# Editing a nanobody against a Blautia DUF961 protein

The target, a DUF961 domain-containing protein from unclassified Blautia (possibly one domain of it): MKASMITSRRYPLEDFFSESVFVLTDITARRHFENGTATDQIDGYTYLATNAGNYRTVQIFVPDQLPVIEPKQLAELQENGENIFVEFISATVGAYYNRRSGLIEDSIRAESVKIVNEK

The starting nanobody: QVQLQESGGGLVQAGDSLRLSCAASGRTISTYAMGWFRQAPGKEREFVAGIGRSGEYTHYADFVKGRFTISRDNVKNTVYLQMNSLKPEDTAVYYCAAARFLPTSYDADGADYWGQGTQVTVSS

Predicted complex (target, then binder):
Amino acid sequence: MKASMITSRRYPLEDFFSESVFVLTDITARRHFENGTATDQIDGYTYLATNAGNYRTVQIFVPDQLPVIEPKQLAELQENGENIFVEFISATVGAYYNRRSGLIEDSIRAESVKIVNEK
Amino acid sequence: QVQLQESGGGLVQAGDSLRLSCAASGRTISTYAMGWFRQAPGKEREFVAGIGRSGEYTHYADFVKGRFTISRDNVKNTVYLQMNSLKPEDTAVYYCAAARFLPTSYDADGADYWGQGTQVTVSS
Repeated sequence: MKASMITSRRYPLEDFFSESVFVLTDITARRHFENGTATDQIDGYTYLATNAGNYRTVQIFVPDQLPVIEPKQLAELQENGENIFVEFISATVGAYYNRRSGLIEDSIRAESVKIVNEK
Repeated sequence: QVQLQESGGGLVQAGDSLRLSCAASGRTISTYAMGWFRQAPGKEREFVAGIGRSGEYTHYADFVKGRFTISRDNVKNTVYLQMNSLKPEDTAVYYCAAARFLPTSYDADGADYWGQGTQVTVSS
């Protein structure tokens, strides 16, 4: 990823969140693009997740793996009031300029994600 | 409780195909993600293939890419592993496993139920 004028550094996710547990709210596929055209290949999944400690909601991309739970299964559990708790492994935060919003926004990526029990 | 029973193993020649079946009883597997693992003598059990409860989400260990296909039939309460182009290195006991969620690691720790295994032997 090419660095922005603001920063090219990535920081551990724990620099921004002392609580490692997140409540999972949504999962969406990221399709692979070739020459500007989406393919049937999936690069990974983006997790919409809310931190259990400070209640901030973030999007975290996990490449090269199936979703930790099927999106339809997550929706069914949410309809029944059941929360799914996750931790992200080796997660880092960077910054990028979002042309649509005109803002500097966070880019969060993790090597993997696992379902955990909240204690 | 879910009971899993594998079948379809046997002795085959290199290059042959074989189809394993995993019949479930006690409860339907429609709410479980399913997987196949294998263990050769003196080696640790290793992931082969996995399939989500809907059948939409599948993945395979790198060593079997392109040769094996996992599928499921929730009406028959059965999971299959079609193994093509078999090699002597594929010789192992093959185990079926069930889990509530898709595994985030491809090891045995996430499985709730296991079958007894079926032997596959591939001669050169």

The site centred on the target's Asp64–Glu70 loop and the helix after it, beside strand residues Ile84 and Ile115. The binder approached through its CDR2 and CDR3 loops. Numbering is sequential along each chain, not an antibody scheme.

Every structure and outcome here was computed, and none was checked by experiment. Each step made replacements in the best binder so far, the working design, and was judged against it.

## 1. p.Tyr57Glu

Here was the prediction for p.Tyr57Glu: it bound the target far worse. In CDR2, Tyr57 had rested against target Leu66, Pro67, Glu70 and Pro71. The variant could not be placed reliably and was dropped. Glutamate probably suited this patch poorly, removing a broad ring and bringing negative charge near Glu70.

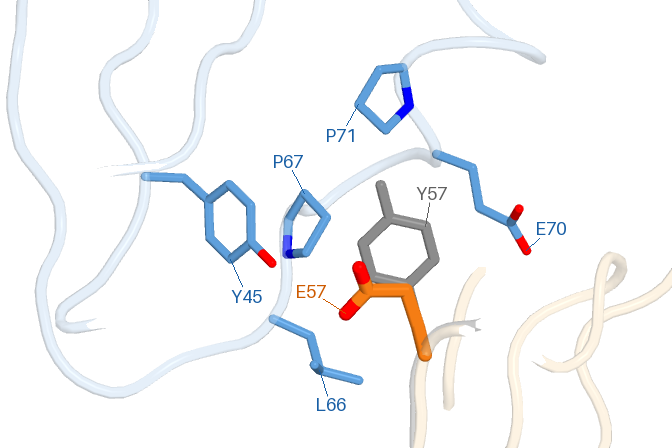
p.Tyr57Glu laid onto the earlier pose near target Leu66, Pro67, Glu70 and Pro71, with the old side chain gray, the new one orange and target residues blue. Throughout, dashed lines are the polar contacts of just the one model drawn; the text follows the consensus of the predictions, so the two can differ.

## 2. p.His59Phe + p.Leu102Pro

With p.His59Phe + p.Leu102Pro, predicted binding went down. His59 in CDR2 had touched target Leu66, while Leu102 in CDR3 lay against target Glu70 and made a backbone hydrogen bond with Val68. Proline lacks an amide hydrogen and restricts the backbone, which may have mattered, but no dependable pose emerged and neither replacement was tested alone. Both were discarded.

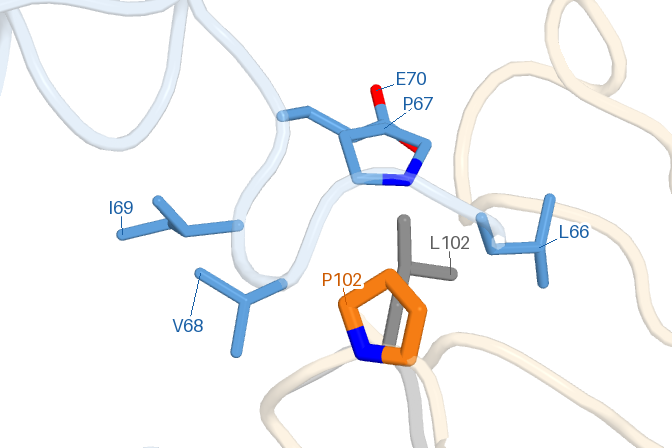
p.Leu102Pro beside target residues Leu66 to Glu70.

## 3. p.Arg53Ser

The p.Arg53Ser form was predicted to grip the target less tightly. Arg53 in CDR2 had reached target Gln73, formed a salt bridge with Glu76 and bonded to Glu70 through its backbone. Short, uncharged serine could not supply that bridge, a possible cost in this setting, although its placement was uncertain. The working design kept arginine.

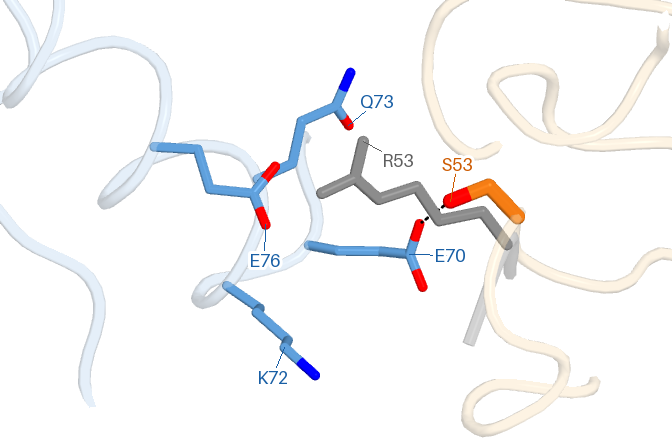
p.Arg53Ser near target Glu70, Gln73 and Glu76.

## 4. p.Phe101Tyr + p.Leu102Glu

In the p.Phe101Tyr + p.Leu102Glu variant, the modelled interaction was greatly weakened. Phe101 in CDR3 had nestled among target Ile69, Gln73, Leu77, Ile84 and Ile115. A hydroxyl in that largely oily pocket, or an acid replacing Leu102 beside target Glu70, could each have been costly. The pair gave no trustworthy pose and was rejected.

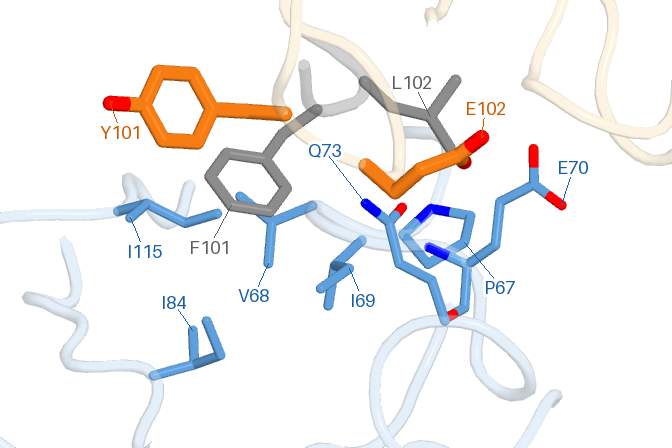
p.Phe101Tyr + p.Leu102Glu laid onto the earlier pose near target Ile69, Glu70, Ile84 and Ile115.

## 5. p.Thr104Phe

Here was the prediction for p.Thr104Phe: it bound better. Thr104 in CDR3 had touched target Val68 and Val113, whereas phenylalanine made no lasting contact, so the contacts did not explain the gain. Phe104 entered the working design.

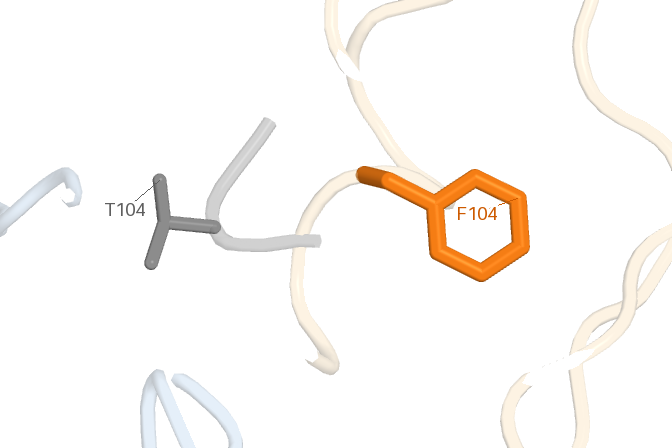
p.Thr104Phe, with the old binder laid onto the new pose and no target residue close enough to draw.

## 6. p.Pro103Ser

With p.Pro103Ser, computed binding went up. Both residues leaned on target Val68 from CDR3, but serine added a backbone-to-backbone hydrogen bond to it, plausibly because it has the amide hydrogen that proline lacks. Binder Arg53 also settled against target Glu70 and binder Leu102 against Leu66, while binder Ser54 lost its bonds to Glu70. Ser103 was kept.

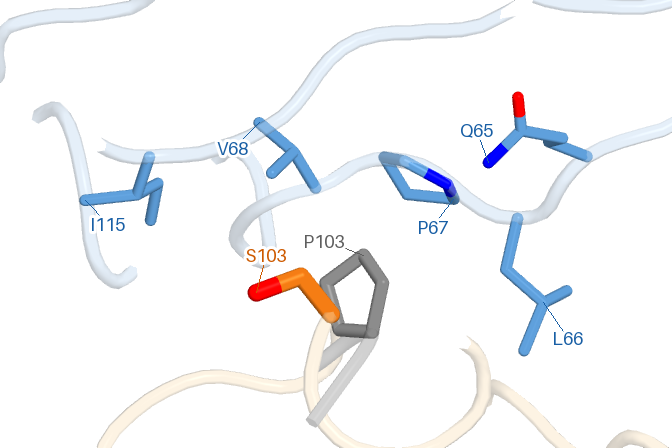
p.Pro103Ser beside target Leu66, Pro67 and Val68.

## 7. p.Gly52Pro

The p.Gly52Pro form was predicted to grip far less tightly. Gly52 in CDR2 had only grazed target Glu70, and proline pressed against it. Binder Ser54 regained its bonds to Glu70, but binder Glu56 came near that like charge. Binder Arg53 and Tyr57 lost packing on target Glu70 and Leu66, respectively. Rigid proline may have distorted the loop, and glycine stayed.

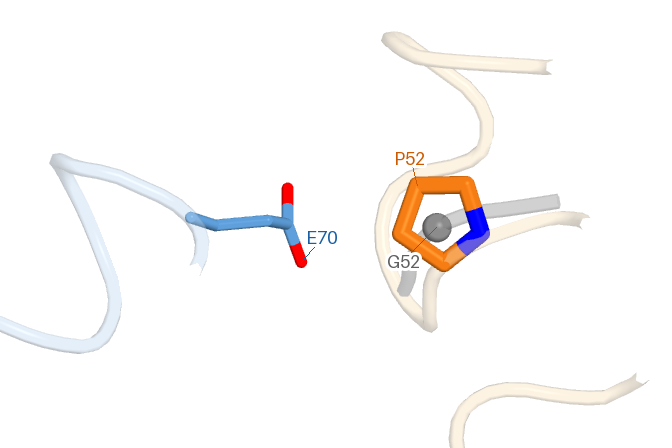
p.Gly52Pro next to target Glu70.

## 8. p.Arg53Trp + p.Ser103Phe

In the p.Arg53Trp + p.Ser103Phe variant, the predicted interaction was weakened. Trp53 lay against target Glu70, Lys72 and Gln73 and hydrogen-bonded to Gln73, but gave up the Glu76 salt bridge. Phe103 lost serine's backbone bond and packing with target Val68. The extra aromatic surface apparently did not repay the losses, though neither replacement could be singled out. Both were dropped.

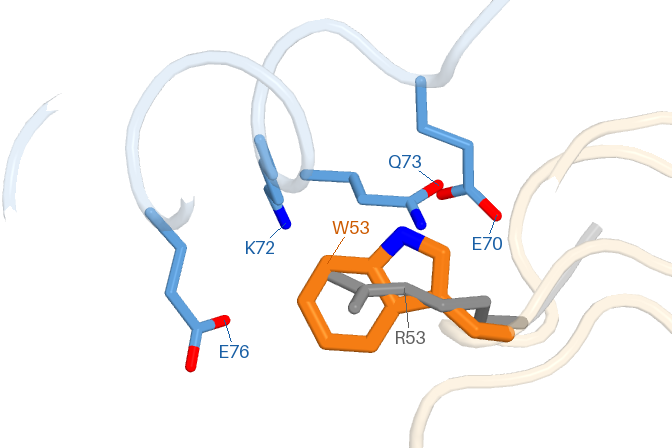
p.Arg53Trp near target Glu70, Lys72, Gln73 and Glu76.

## 9. p.Arg53Ser + p.Phe104Glu

Here was the prediction for p.Arg53Ser + p.Phe104Glu: it bound better. Ser53 gave up arginine's packing and salt bridge, but held target Glu70 through both backbone and hydroxyl. Binder Ser54 also bonded to Glu70, and binder Ser103 gained a bond to the target's Val68 backbone, while binder Tyr106 lost its hold on target Gln65 and Leu66. Glu104, like phenylalanine, had no stable contact.

Both replacements were carried forward. Serine at 53 had fared worse in step 3, so its effect probably depended on the residues now at 103 and 104, or was outweighed by Glu104.

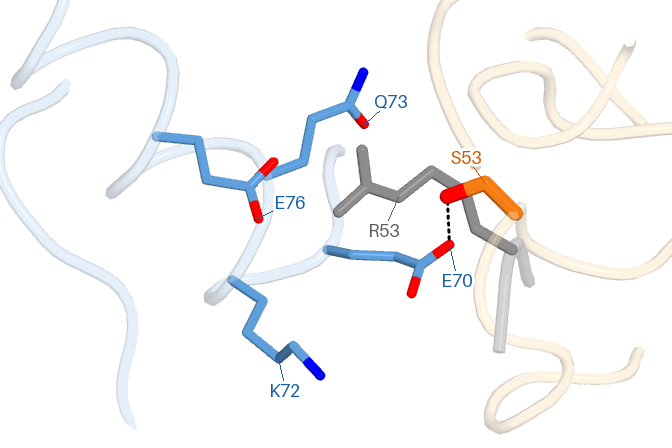
p.Arg53Ser near target Glu70, Gln73 and Glu76.

## 10. p.Leu102Gly

With p.Leu102Gly, predicted binding went down sharply. Leu102 had by now spread across target Leu66, Pro67 and Glu70. Glycine removed that nonpolar side chain and probably loosened CDR3, and no convincing pose was found. Leucine remained.

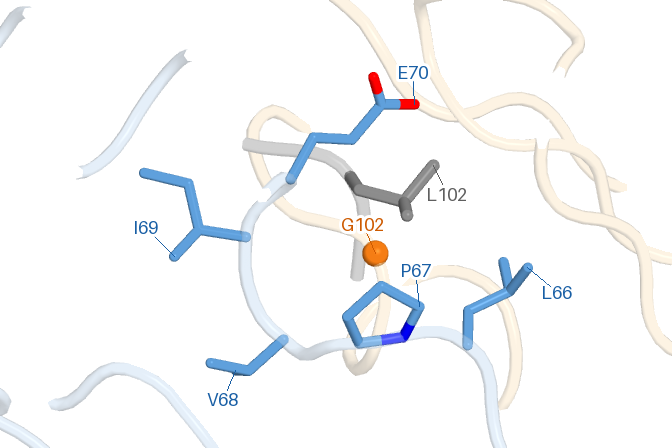
p.Leu102Gly beside target residues Leu66 to Glu70.

## 11. p.Thr31Lys + p.Tyr106Arg

The p.Thr31Lys + p.Tyr106Arg form was expected to grip more tightly. In CDR1, Thr31 had brushed target Gln73, and lysine also brushed Glu76. In CDR3, position 106 traded a faint contact with target Leu66 for one with Gln65. Such light contacts explained little, although added positive charge may have suited the acidic site. Both were adopted.

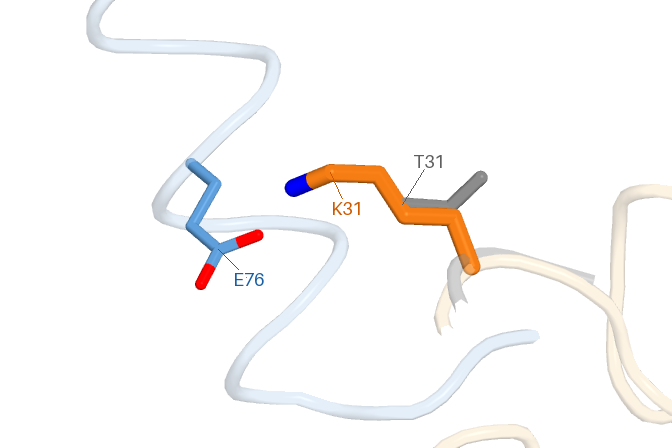
p.Thr31Lys near target Glu76.

## 12. p.Thr58Gly + p.Leu102Val

In the p.Thr58Gly + p.Leu102Val variant, the computed interaction was greatly weakened. Thr58 in CDR2 had scarcely met target Leu66, whereas Leu102 covered Leu66, Pro67 and Glu70. Valine may have been too short, or glycine may have unsettled CDR2. The pose was too uncertain to tell, and neither was kept.

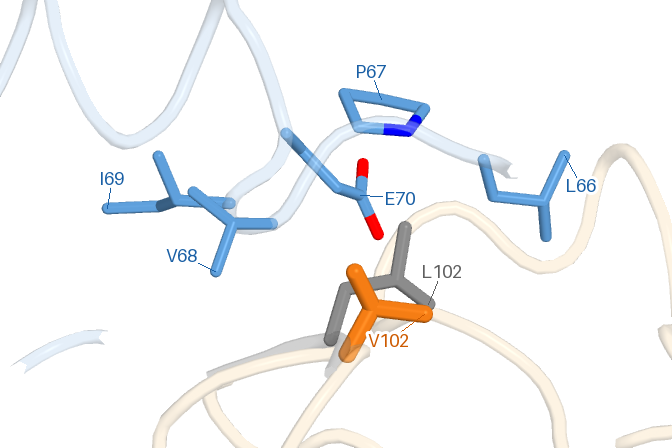
p.Leu102Val laid onto the earlier pose beside target residues Leu66 to Glu70.

## 13. p.Ser53Ala + p.Phe101Met

Here was the prediction for p.Ser53Ala + p.Phe101Met: it bound far worse. Alanine removed the hydroxyl that bonded to target Glu70. Flexible methionine replaced the flat ring seated among target Ile69, Gln73, Ile84 and Ile115. Either could have hurt, and the pair, which had no reliable placement, was set aside.

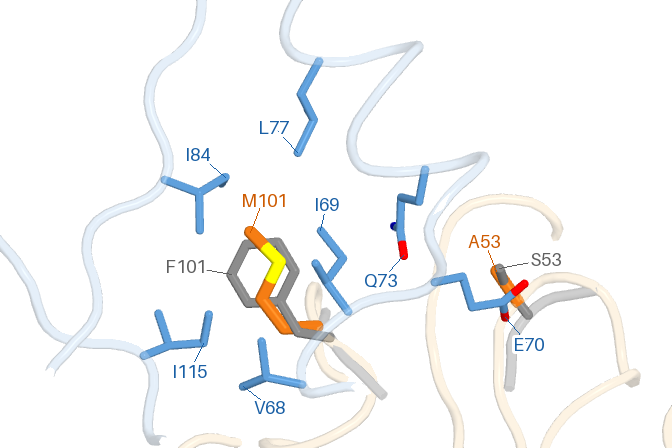
p.Ser53Ala + p.Phe101Met near target Ile69, Glu70, Gln73, Ile84 and Ile115.

## 14. p.Lys31Thr + p.Glu104Gly

With p.Lys31Thr + p.Glu104Gly, modelled binding went up. Restoring Thr31 removed lysine's faint contacts, and neither residue at 104 held the target steadily. Binder Arg106, however, now formed a salt bridge with target Asp64 and lay against Leu66, while binder Ser54 let go of Glu70 and binder Tyr57 left Leu66. Glycine's flexibility or the loss of an acid may have let CDR3 resettle, though the replacements were not separated. Both were retained.

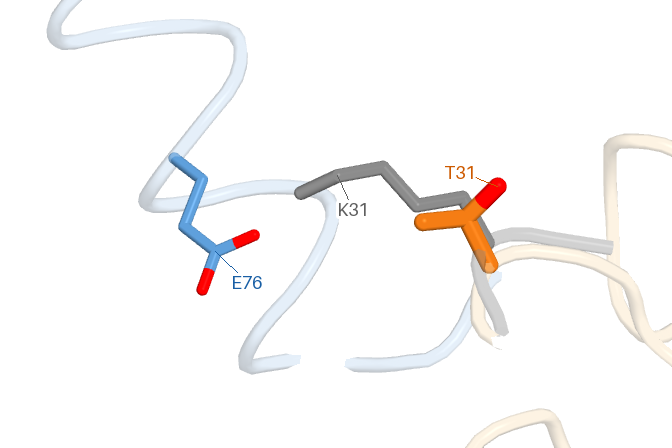
p.Lys31Thr near target Glu76.

## 15. p.Ser53Asn + p.Arg100Tyr

The p.Ser53Asn + p.Arg100Tyr form was predicted to grip less tightly. Both positions kept their backbone bonds, but Asn53 lost the side-chain bond to target Glu70, and Tyr100 in CDR3 lost the salt bridge to target Glu82. Binder Arg106 also parted from target Asp64, and binder Phe101 from Gln73. These losses probably outweighed the contacts regained by binder Ser54 and Tyr57, and the pair was dropped.

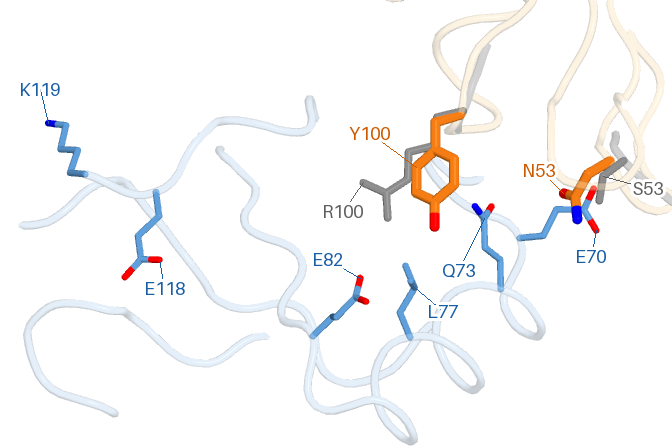
p.Ser53Asn + p.Arg100Tyr near target Glu70, Gln73 and Glu82.

## The resulting design

The best design came from step 14 and carried p.Arg53Ser + p.Pro103Ser + p.Thr104Gly + p.Tyr106Arg. It was predicted to bind far better than the start, with a confidently modelled interface.

Its sequence: QVQLQESGGGLVQAGDSLRLSCAASGRTISTYAMGWFRQAPGKEREFVAGIGSSGEYTHYADFVKGRFTISRDNVKNTVYLQMNSLKPEDTAVYYCAAARFLSGSRDADGADYWGQGTQVTVSS

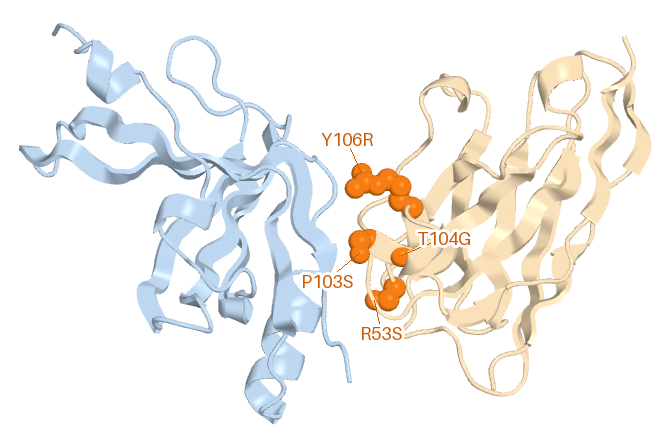
The whole final complex, with the target pale blue, the binder pale orange and side chains that differ from the start as orange spheres.

## What this target wants

The predictions favored a nonpolar core in the binder: Phe101 in the target's Ile69–Ile84–Ile115 pocket, Leu102 across target Leu66, Pro67 and Glu70, and aromatic Tyr57 against target Pro67 and Pro71. Every variant that altered one of these fared worse, though only positions 57 and 102 were changed alone.

Around that core, they favored small hydrogen-bonding residues: Ser103 at target Val68 and, once CDR3 had changed, Ser53 at target Glu70. Binder Arg100 and Arg106 supplied positive partners for target Glu82 and Asp64. Position 104 needed no direct contact and ended as glycine.

The models argued against an acid at binder position 57, proline at 52 or 103, and shrinking Leu102. More tentatively, since these came in pairs, they disfavored an acid at 102, bulk at 103 and removing the charge at 100.